Biochemist: What surface does this nanobody cover on its target, the Actinomycetes [ribosomal protein bS18]-alanine N-acetyltransferase? Numbering is sequential along each chain.

Target: MRRDDLPGVLALEHALFGGQAWSEAMLRAELDDTANRWYVLVEDEGGLAAYAGLAVLGDEAHVMTIGTAPGRQRQGIGRALLRALLAEAELREVRQTVLEVRVDNAAAIALYESEGFEQVAIRKRYYQPEDVDAAVMIRA

Starting nanobody, our initial reference: QVQLQESGGGLVQAGGSLRLSCAASGNIDSIDYMGWYRQAPGKEREFVAAILGPNMKMYADSVKGRFTISRDNAKNTVYLQMNSLKPEDTAVYYCASLDSDYWGQGTQVTVSS

Structure prediction before any mutation:
């Protein structure tokens, strides 16, 4: 993912996450930290299908985002991207991978559980403005 | 069990082309997510390209527009077409299954100026 990709990524980010969408400034900051960040695109003949991002902070990796285009959901792309991020975390020899997810996102939680993540905490009212709690999930 | 075997590496002049192959064998009924990684001398292994399901492709920024990943499901083989090769592309190239954590033994690619 490069700065030239941001218009398409931001459009998808807003369509998927609305008021919780990452700002352009936040995404630019992520792309500038190439040593500790790994952001990737998935494309097909129709263009941008998905994107994902990983942060590596010491011996811990963080799944920062996984976004799949609305017309491409339920085709296994989210699982494939998650596995690509986990493969990158393995190459970087992290001890565990962490993420936050909305507690009302049962589909994402089920996906993460199927890939070995377990809930370890709740961050109350983490997602704003809807006041939705986050499940903190860890994969060792 | 799945076994991955890379082939097609070699020595090539800068600006040249190579095609790598990764043949999969063994329990082959679920190889949907295949990737290429590379490791240059003195560097960490890095992502190059992946094919996700039948037609979705992912490329590292450094190779996008020069490399093309493809697959032939009848042969259980994934290809990496490498065009406009640069000395910086010199590395051992590894095939990997993203689904199952299987790795090939690697094939050397050397690009001379």

Structural biologist: It covers a hydrophobic patch spanning the target's strands (Trp38, Val40, Val42) and a helix (Ile77, Ala80, Leu91), bordered by charged Glu43, Asp44, Glu45 and Arg83. These binders are neither made nor tested; all structures and binding effects are predictions.

Biochemist: What does mutating Asp101 to Asn in the binder's CDR3 do?

Structural biologist: The predicted effect is neutral, so the reference stays. Asp101 has no stable partner, whereas Asn hydrogen-bonds to target Glu90. Elsewhere, packing is gained at target Ala87 and lost at Ala49.

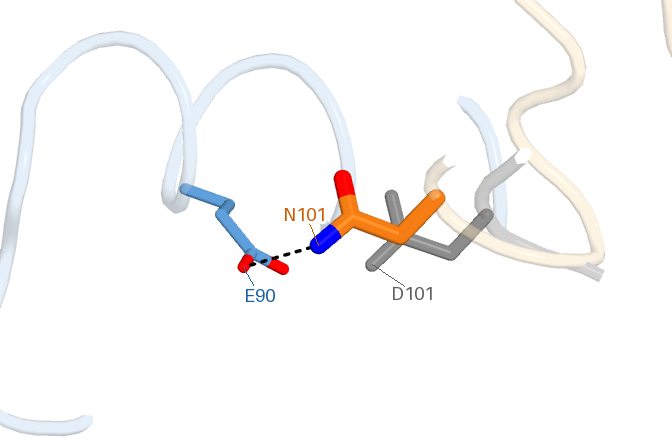
Asp101 to Asn near target Glu90, with the old side chain gray, the new orange and the target blue. Only one of the repeated predictions is pictured each time, with dashes for its possible hydrogen bonds; the description keeps to bonds found in a majority of the models.

Biochemist: And Tyr33 to Glu in CDR1, with Leu52 to Ile, Asn55 to Asp and Met58 to Glu in CDR2?

Structural biologist: That candidate ranks far worse, with no reliable placement. Tyr33 normally covers target Ala80, and Met58 covers Val40 and Val42. Burying carboxylates there is probably costly.

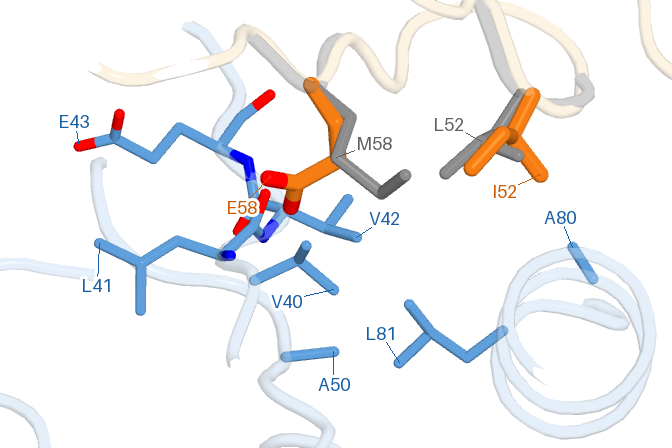
Met58 to Glu and Leu52 to Ile, overlaid on the reference pose near target Val40, Val42 and Ala80.

Biochemist: What about Ile31 to Gly, Met56 to Leu, Asp99 to Gly and Asp101 to Asn, across all three loops?

Structural biologist: It ranks better and becomes the reference. Leu56 keeps methionine's contacts with target Val42 and Ile77, exchanging Ala49 for Asp44. Target Arg83 loses its salt bridge to binder Asp99 but gains one to Asp32, and Met58 reaches target Leu81. Positions 31 and 101 make no lasting contact. No single mutation can take the credit.

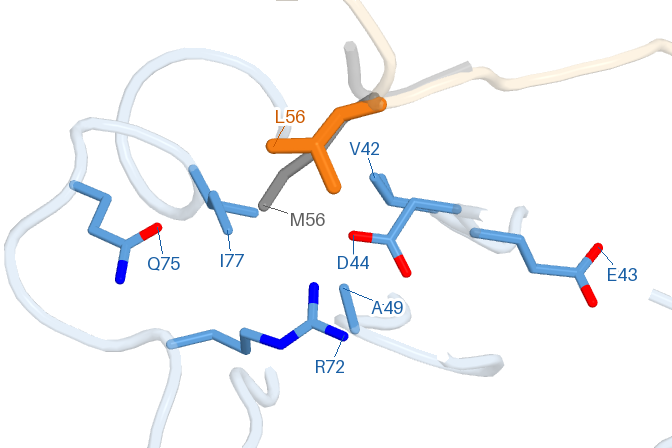
Met56 to Leu beside target Val42, Asp44 and Ile77.

Biochemist: Asp32 to Tyr, Tyr33 to His, Leu56 to Asp and Lys57 to Asn?

Structural biologist: By the model, this is far less likely to bind, and its pose is uncertain. It removes the carboxylate paired with target Arg83 and puts one where Leu56 meets hydrophobic Val42 and acidic Asp44, both plausible penalties.

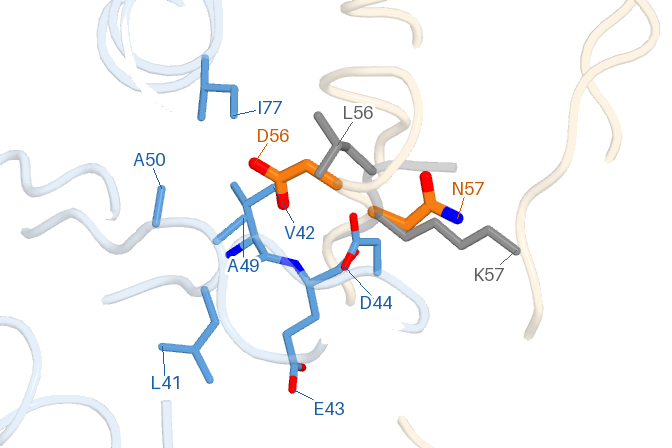
Leu56 to Asp and Lys57 to Asn, overlaid on the reference pose near target Val42, Glu43 and Asp44.

Biochemist: How do Leu52 to Tyr, Leu56 to Ile and Gly99 to Ile fare?

Structural biologist: They underperform heavily in silico. Tyr52 adds target Gly76 and Ile99 rests against Arg83, but Ile56 loses Asp44. The binder's Asp32 salt bridge and Arg45 contact with target Leu91 also disappear, perhaps outweighing the added packing.

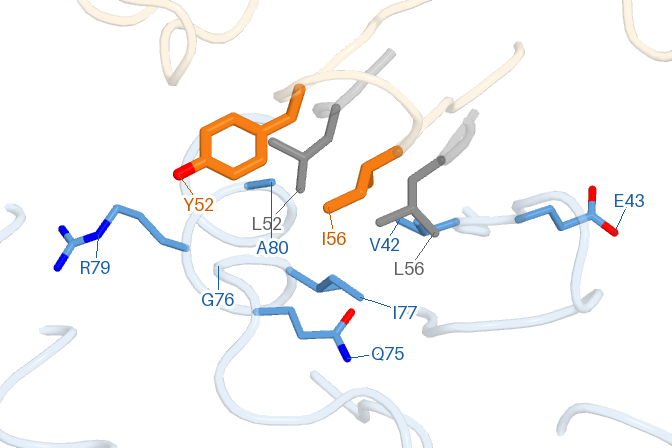
Leu56 to Ile and Leu52 to Tyr near target Val42, Gly76 and Ala80.

Biochemist: Asn55 to Tyr, Met58 to Lys and Gly99 to Asp?

Structural biologist: The predicted effect is strongly negative, with no dependable pose. The starting binder accommodates Asp99, so suspicion falls on extra bulk beside target Asp44 or, especially, lysine's charge against Val40, Val42 and Leu81.

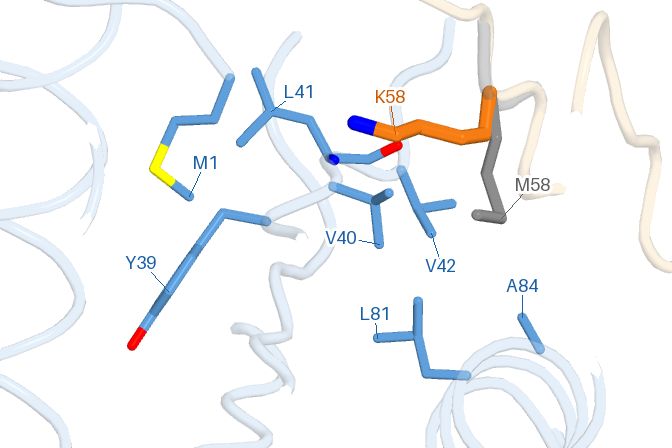
Met58 to Lys, overlaid on the reference pose near target Val40, Val42 and Leu81.

Biochemist: What of Asp29 to Leu, Asp32 to Asn and Leu52 to Asn?

Structural biologist: They rank far worse. At target Arg83, position 29 loses a glancing contact and position 32 trades its salt bridge for a hydrogen bond. Polar Asn52 only grazes target Ala80, which leucine covers, and Met58 leaves Leu81.

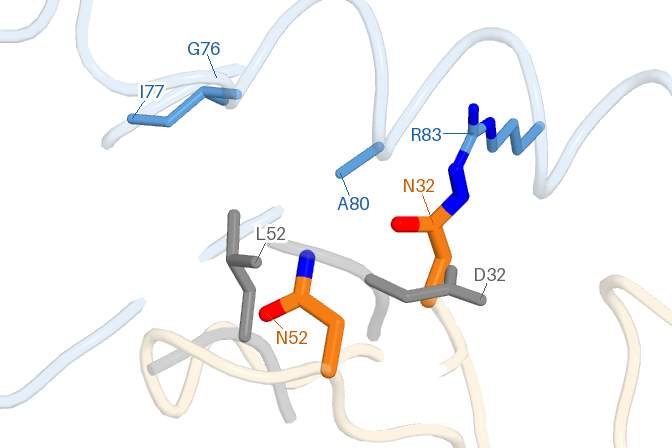
Asp32 to Asn and Leu52 to Asn near target Ala80 and Arg83.

Biochemist: And Leu98 to Ile alone, in CDR3?

Structural biologist: It outperforms the reference in silico and replaces it. Leucine touches target Ala84 and Ala87, isoleucine just Ala84, so these contacts don't explain the gain.

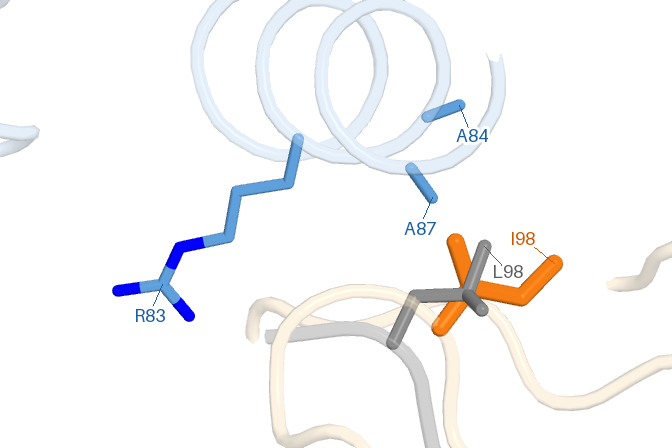
Leu98 to Ile beside target Arg83, Ala84 and Ala87.

Biochemist: Asp32 to Glu, Leu52 to Ile, Asn55 to Arg and Lys57 to Tyr?

Structural biologist: This candidate ranks worse. Ile52 adds target Val42, and Tyr57 meets Asp44 as position 55 withdraws from it. However, binder positions 29 and 32 both lose the salt bridges they make with target Arg83 in the reference. Glutamate retains the charge, so side-chain length may matter.

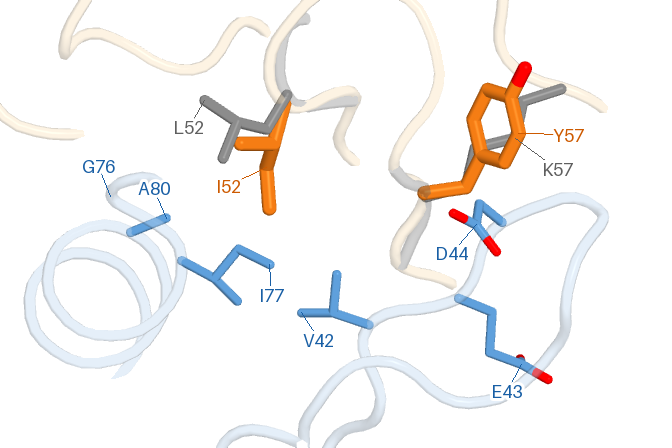
Lys57 to Tyr and Leu52 to Ile near target Val42, Asp44 and Ala80.

Biochemist: How about Tyr33 to Trp, Leu52 to Ile, Leu56 to Met and Gly99 to Leu?

Structural biologist: Binding is much less likely, by the model. Trp33 and Met56 preserve their predecessors' contacts, while Ile52 only skims target Ala80. Leu99 engages target Arg83, but both salt bridges vanish, suggesting that bulk here disturbs the arginine's pairing with CDR1.

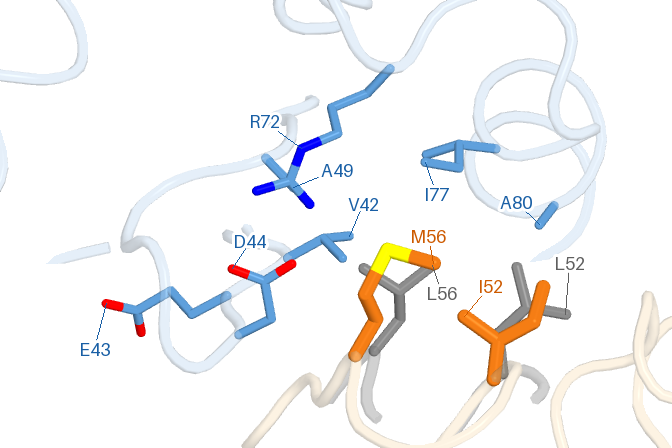
Leu56 to Met and Leu52 to Ile near target Val42, Ile77 and Ala80.

Biochemist: Asn55 to Phe, Leu56 to Ser, Ile98 to Ala and Gly99 to Phe?

Structural biologist: The candidate greatly underperforms in silico and cannot be placed reliably. Shrinking Leu56 and Ile98 probably sacrifices hydrophobic contact with target Val42, Ile77 and Ala84.

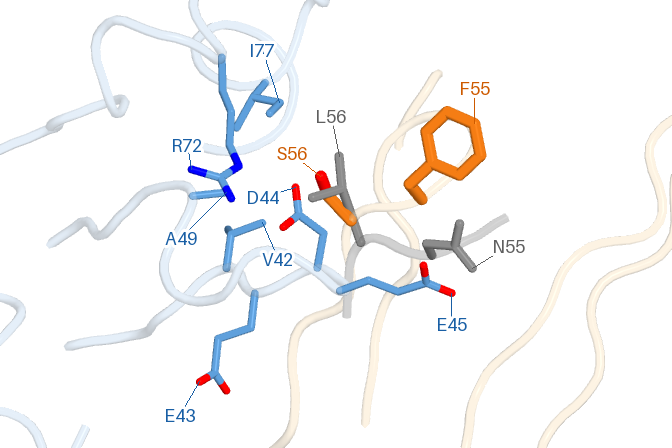
Leu56 to Ser and Asn55 to Phe near target Val42, Asp44 and Ile77.

Biochemist: Asp32 to Pro, Tyr33 to Arg, Leu56 to Asn and Ile98 to Pro?

Structural biologist: They have a large negative predicted effect, leaving the pose unresolved. All four original residues touch the target. Prolines may distort the loops, while arginine and asparagine seem ill suited to the patch around target Val42.

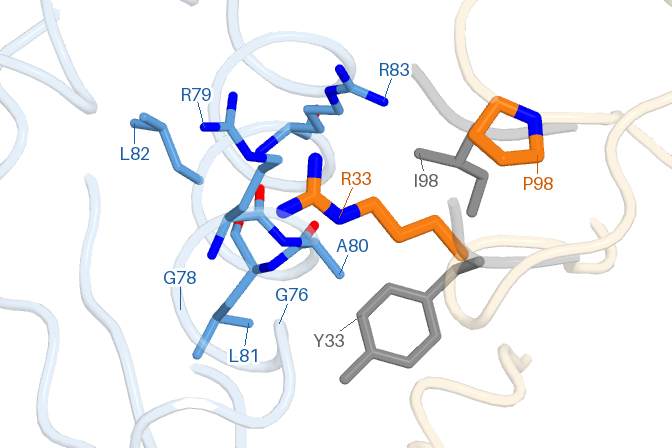
Tyr33 to Arg and Ile98 to Pro, overlaid on the reference pose near target Ala80 and Arg83.

Biochemist: What does Ser30 to Val do in CDR1?

Structural biologist: It ranks worse. Neither residue holds a target contact, yet binder Asp29 and Asp32 lose target Arg83, and Tyr33 loses Val42. Valine may act indirectly by reshaping the loop.

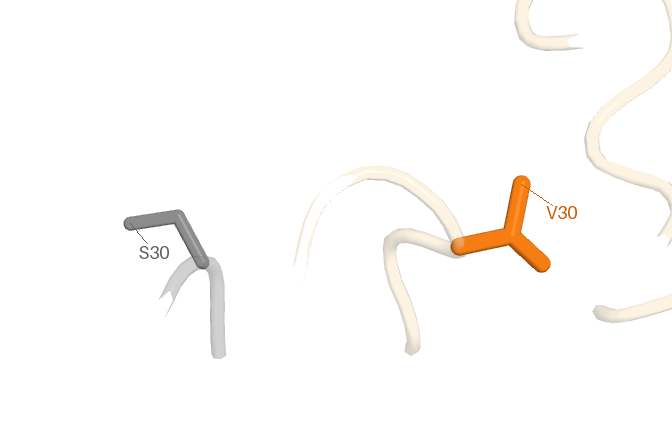
Ser30 to Val, with the old binder overlaid on the new pose and no target residue close enough to draw.

Biochemist: And Met34 to Ile, Leu52 to Ile and Lys57 to Arg?

Structural biologist: The predicted effect is positive, making this the reference. Arg57 keeps the backbone hydrogen bond to target Glu43 and adds a salt bridge to Glu45. Ile52 spans target Val42 as well as Ala80, while position 34 still lacks a stable contact. Binder Gly31 and Tyr33 gain hydrogen bonds to the helix, although Asp29's salt bridge and some packing go. The mutations' contributions can't be separated.

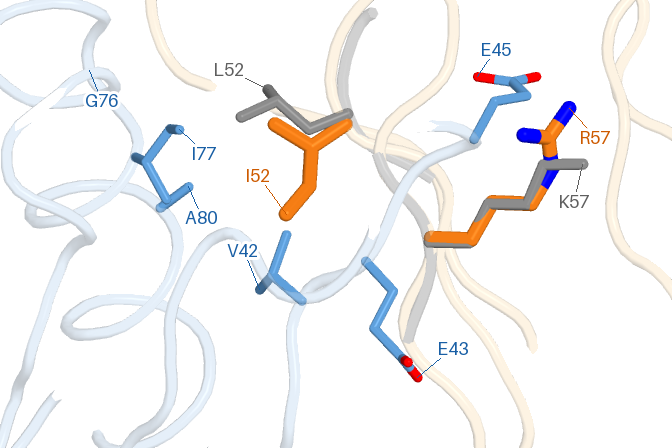
Lys57 to Arg and Leu52 to Ile near target Val42, Glu43, Glu45 and Ala80.

Biochemist: Tyr33 to Phe, Leu56 to His, Met58 to Arg and Ile98 to Leu?

Structural biologist: That ranks far worse, without a trustworthy pose. Phenylalanine lacks the hydroxyl that bonds to the target backbone at Ala80 and Ala84. His56 and Arg58 bring polarity to the patch around target Val42, presumably another cost.

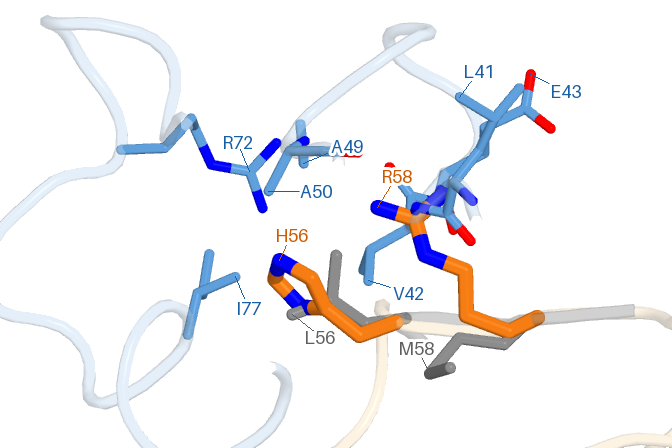
Met58 to Arg and Leu56 to His, overlaid on the reference pose near target Val42 and Ile77.

Biochemist: Which candidate is best overall?

Structural biologist: The one carrying Gly31, Ile34, Ile52, Leu56, Arg57, Ile98, Gly99 and Asn101. It ranks far better than the start, with a confidently predicted interface.

Its sequence: QVQLQESGGGLVQAGGSLRLSCAASGNIDSGDYIGWYRQAPGKEREFVAAIIGPNLRMYADSVKGRFTISRDNAKNTVYLQMNSLKPEDTAVYYCASIGSNYWGQGTQVTVSS

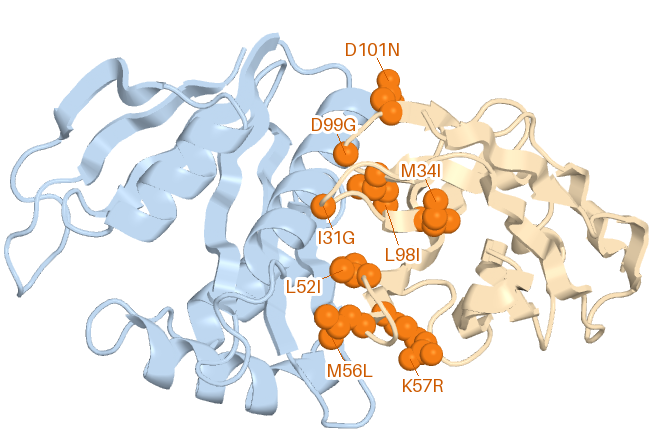
The whole complex, with the target pale blue, the binder pale orange and mutated side chains as orange spheres.

Biochemist: So what does this target want from a binder?

Structural biologist: The predictions favor hydrophobic binder residues Ile52, Leu56 and Met58 around target Val42, with Tyr33 packing and hydrogen-bonding against the helix. Framework Phe47 covers target Trp38, while Tyr37, Arg45 and Trp103 cover Leu91. At the rim, they favor complementary charges: binder Asp32 for Arg83, Arg57 for Glu45, and Lys64 for Asp5 and Glu43. Single mutations support Ile over Leu at binder position 98 and Ser over Val at 30.

They disfavor charge at 58, polar residues at 52 or 56, bulky hydrophobics at 99, and replacing Asp32 or Tyr33, although those warnings are inferred from combined mutations.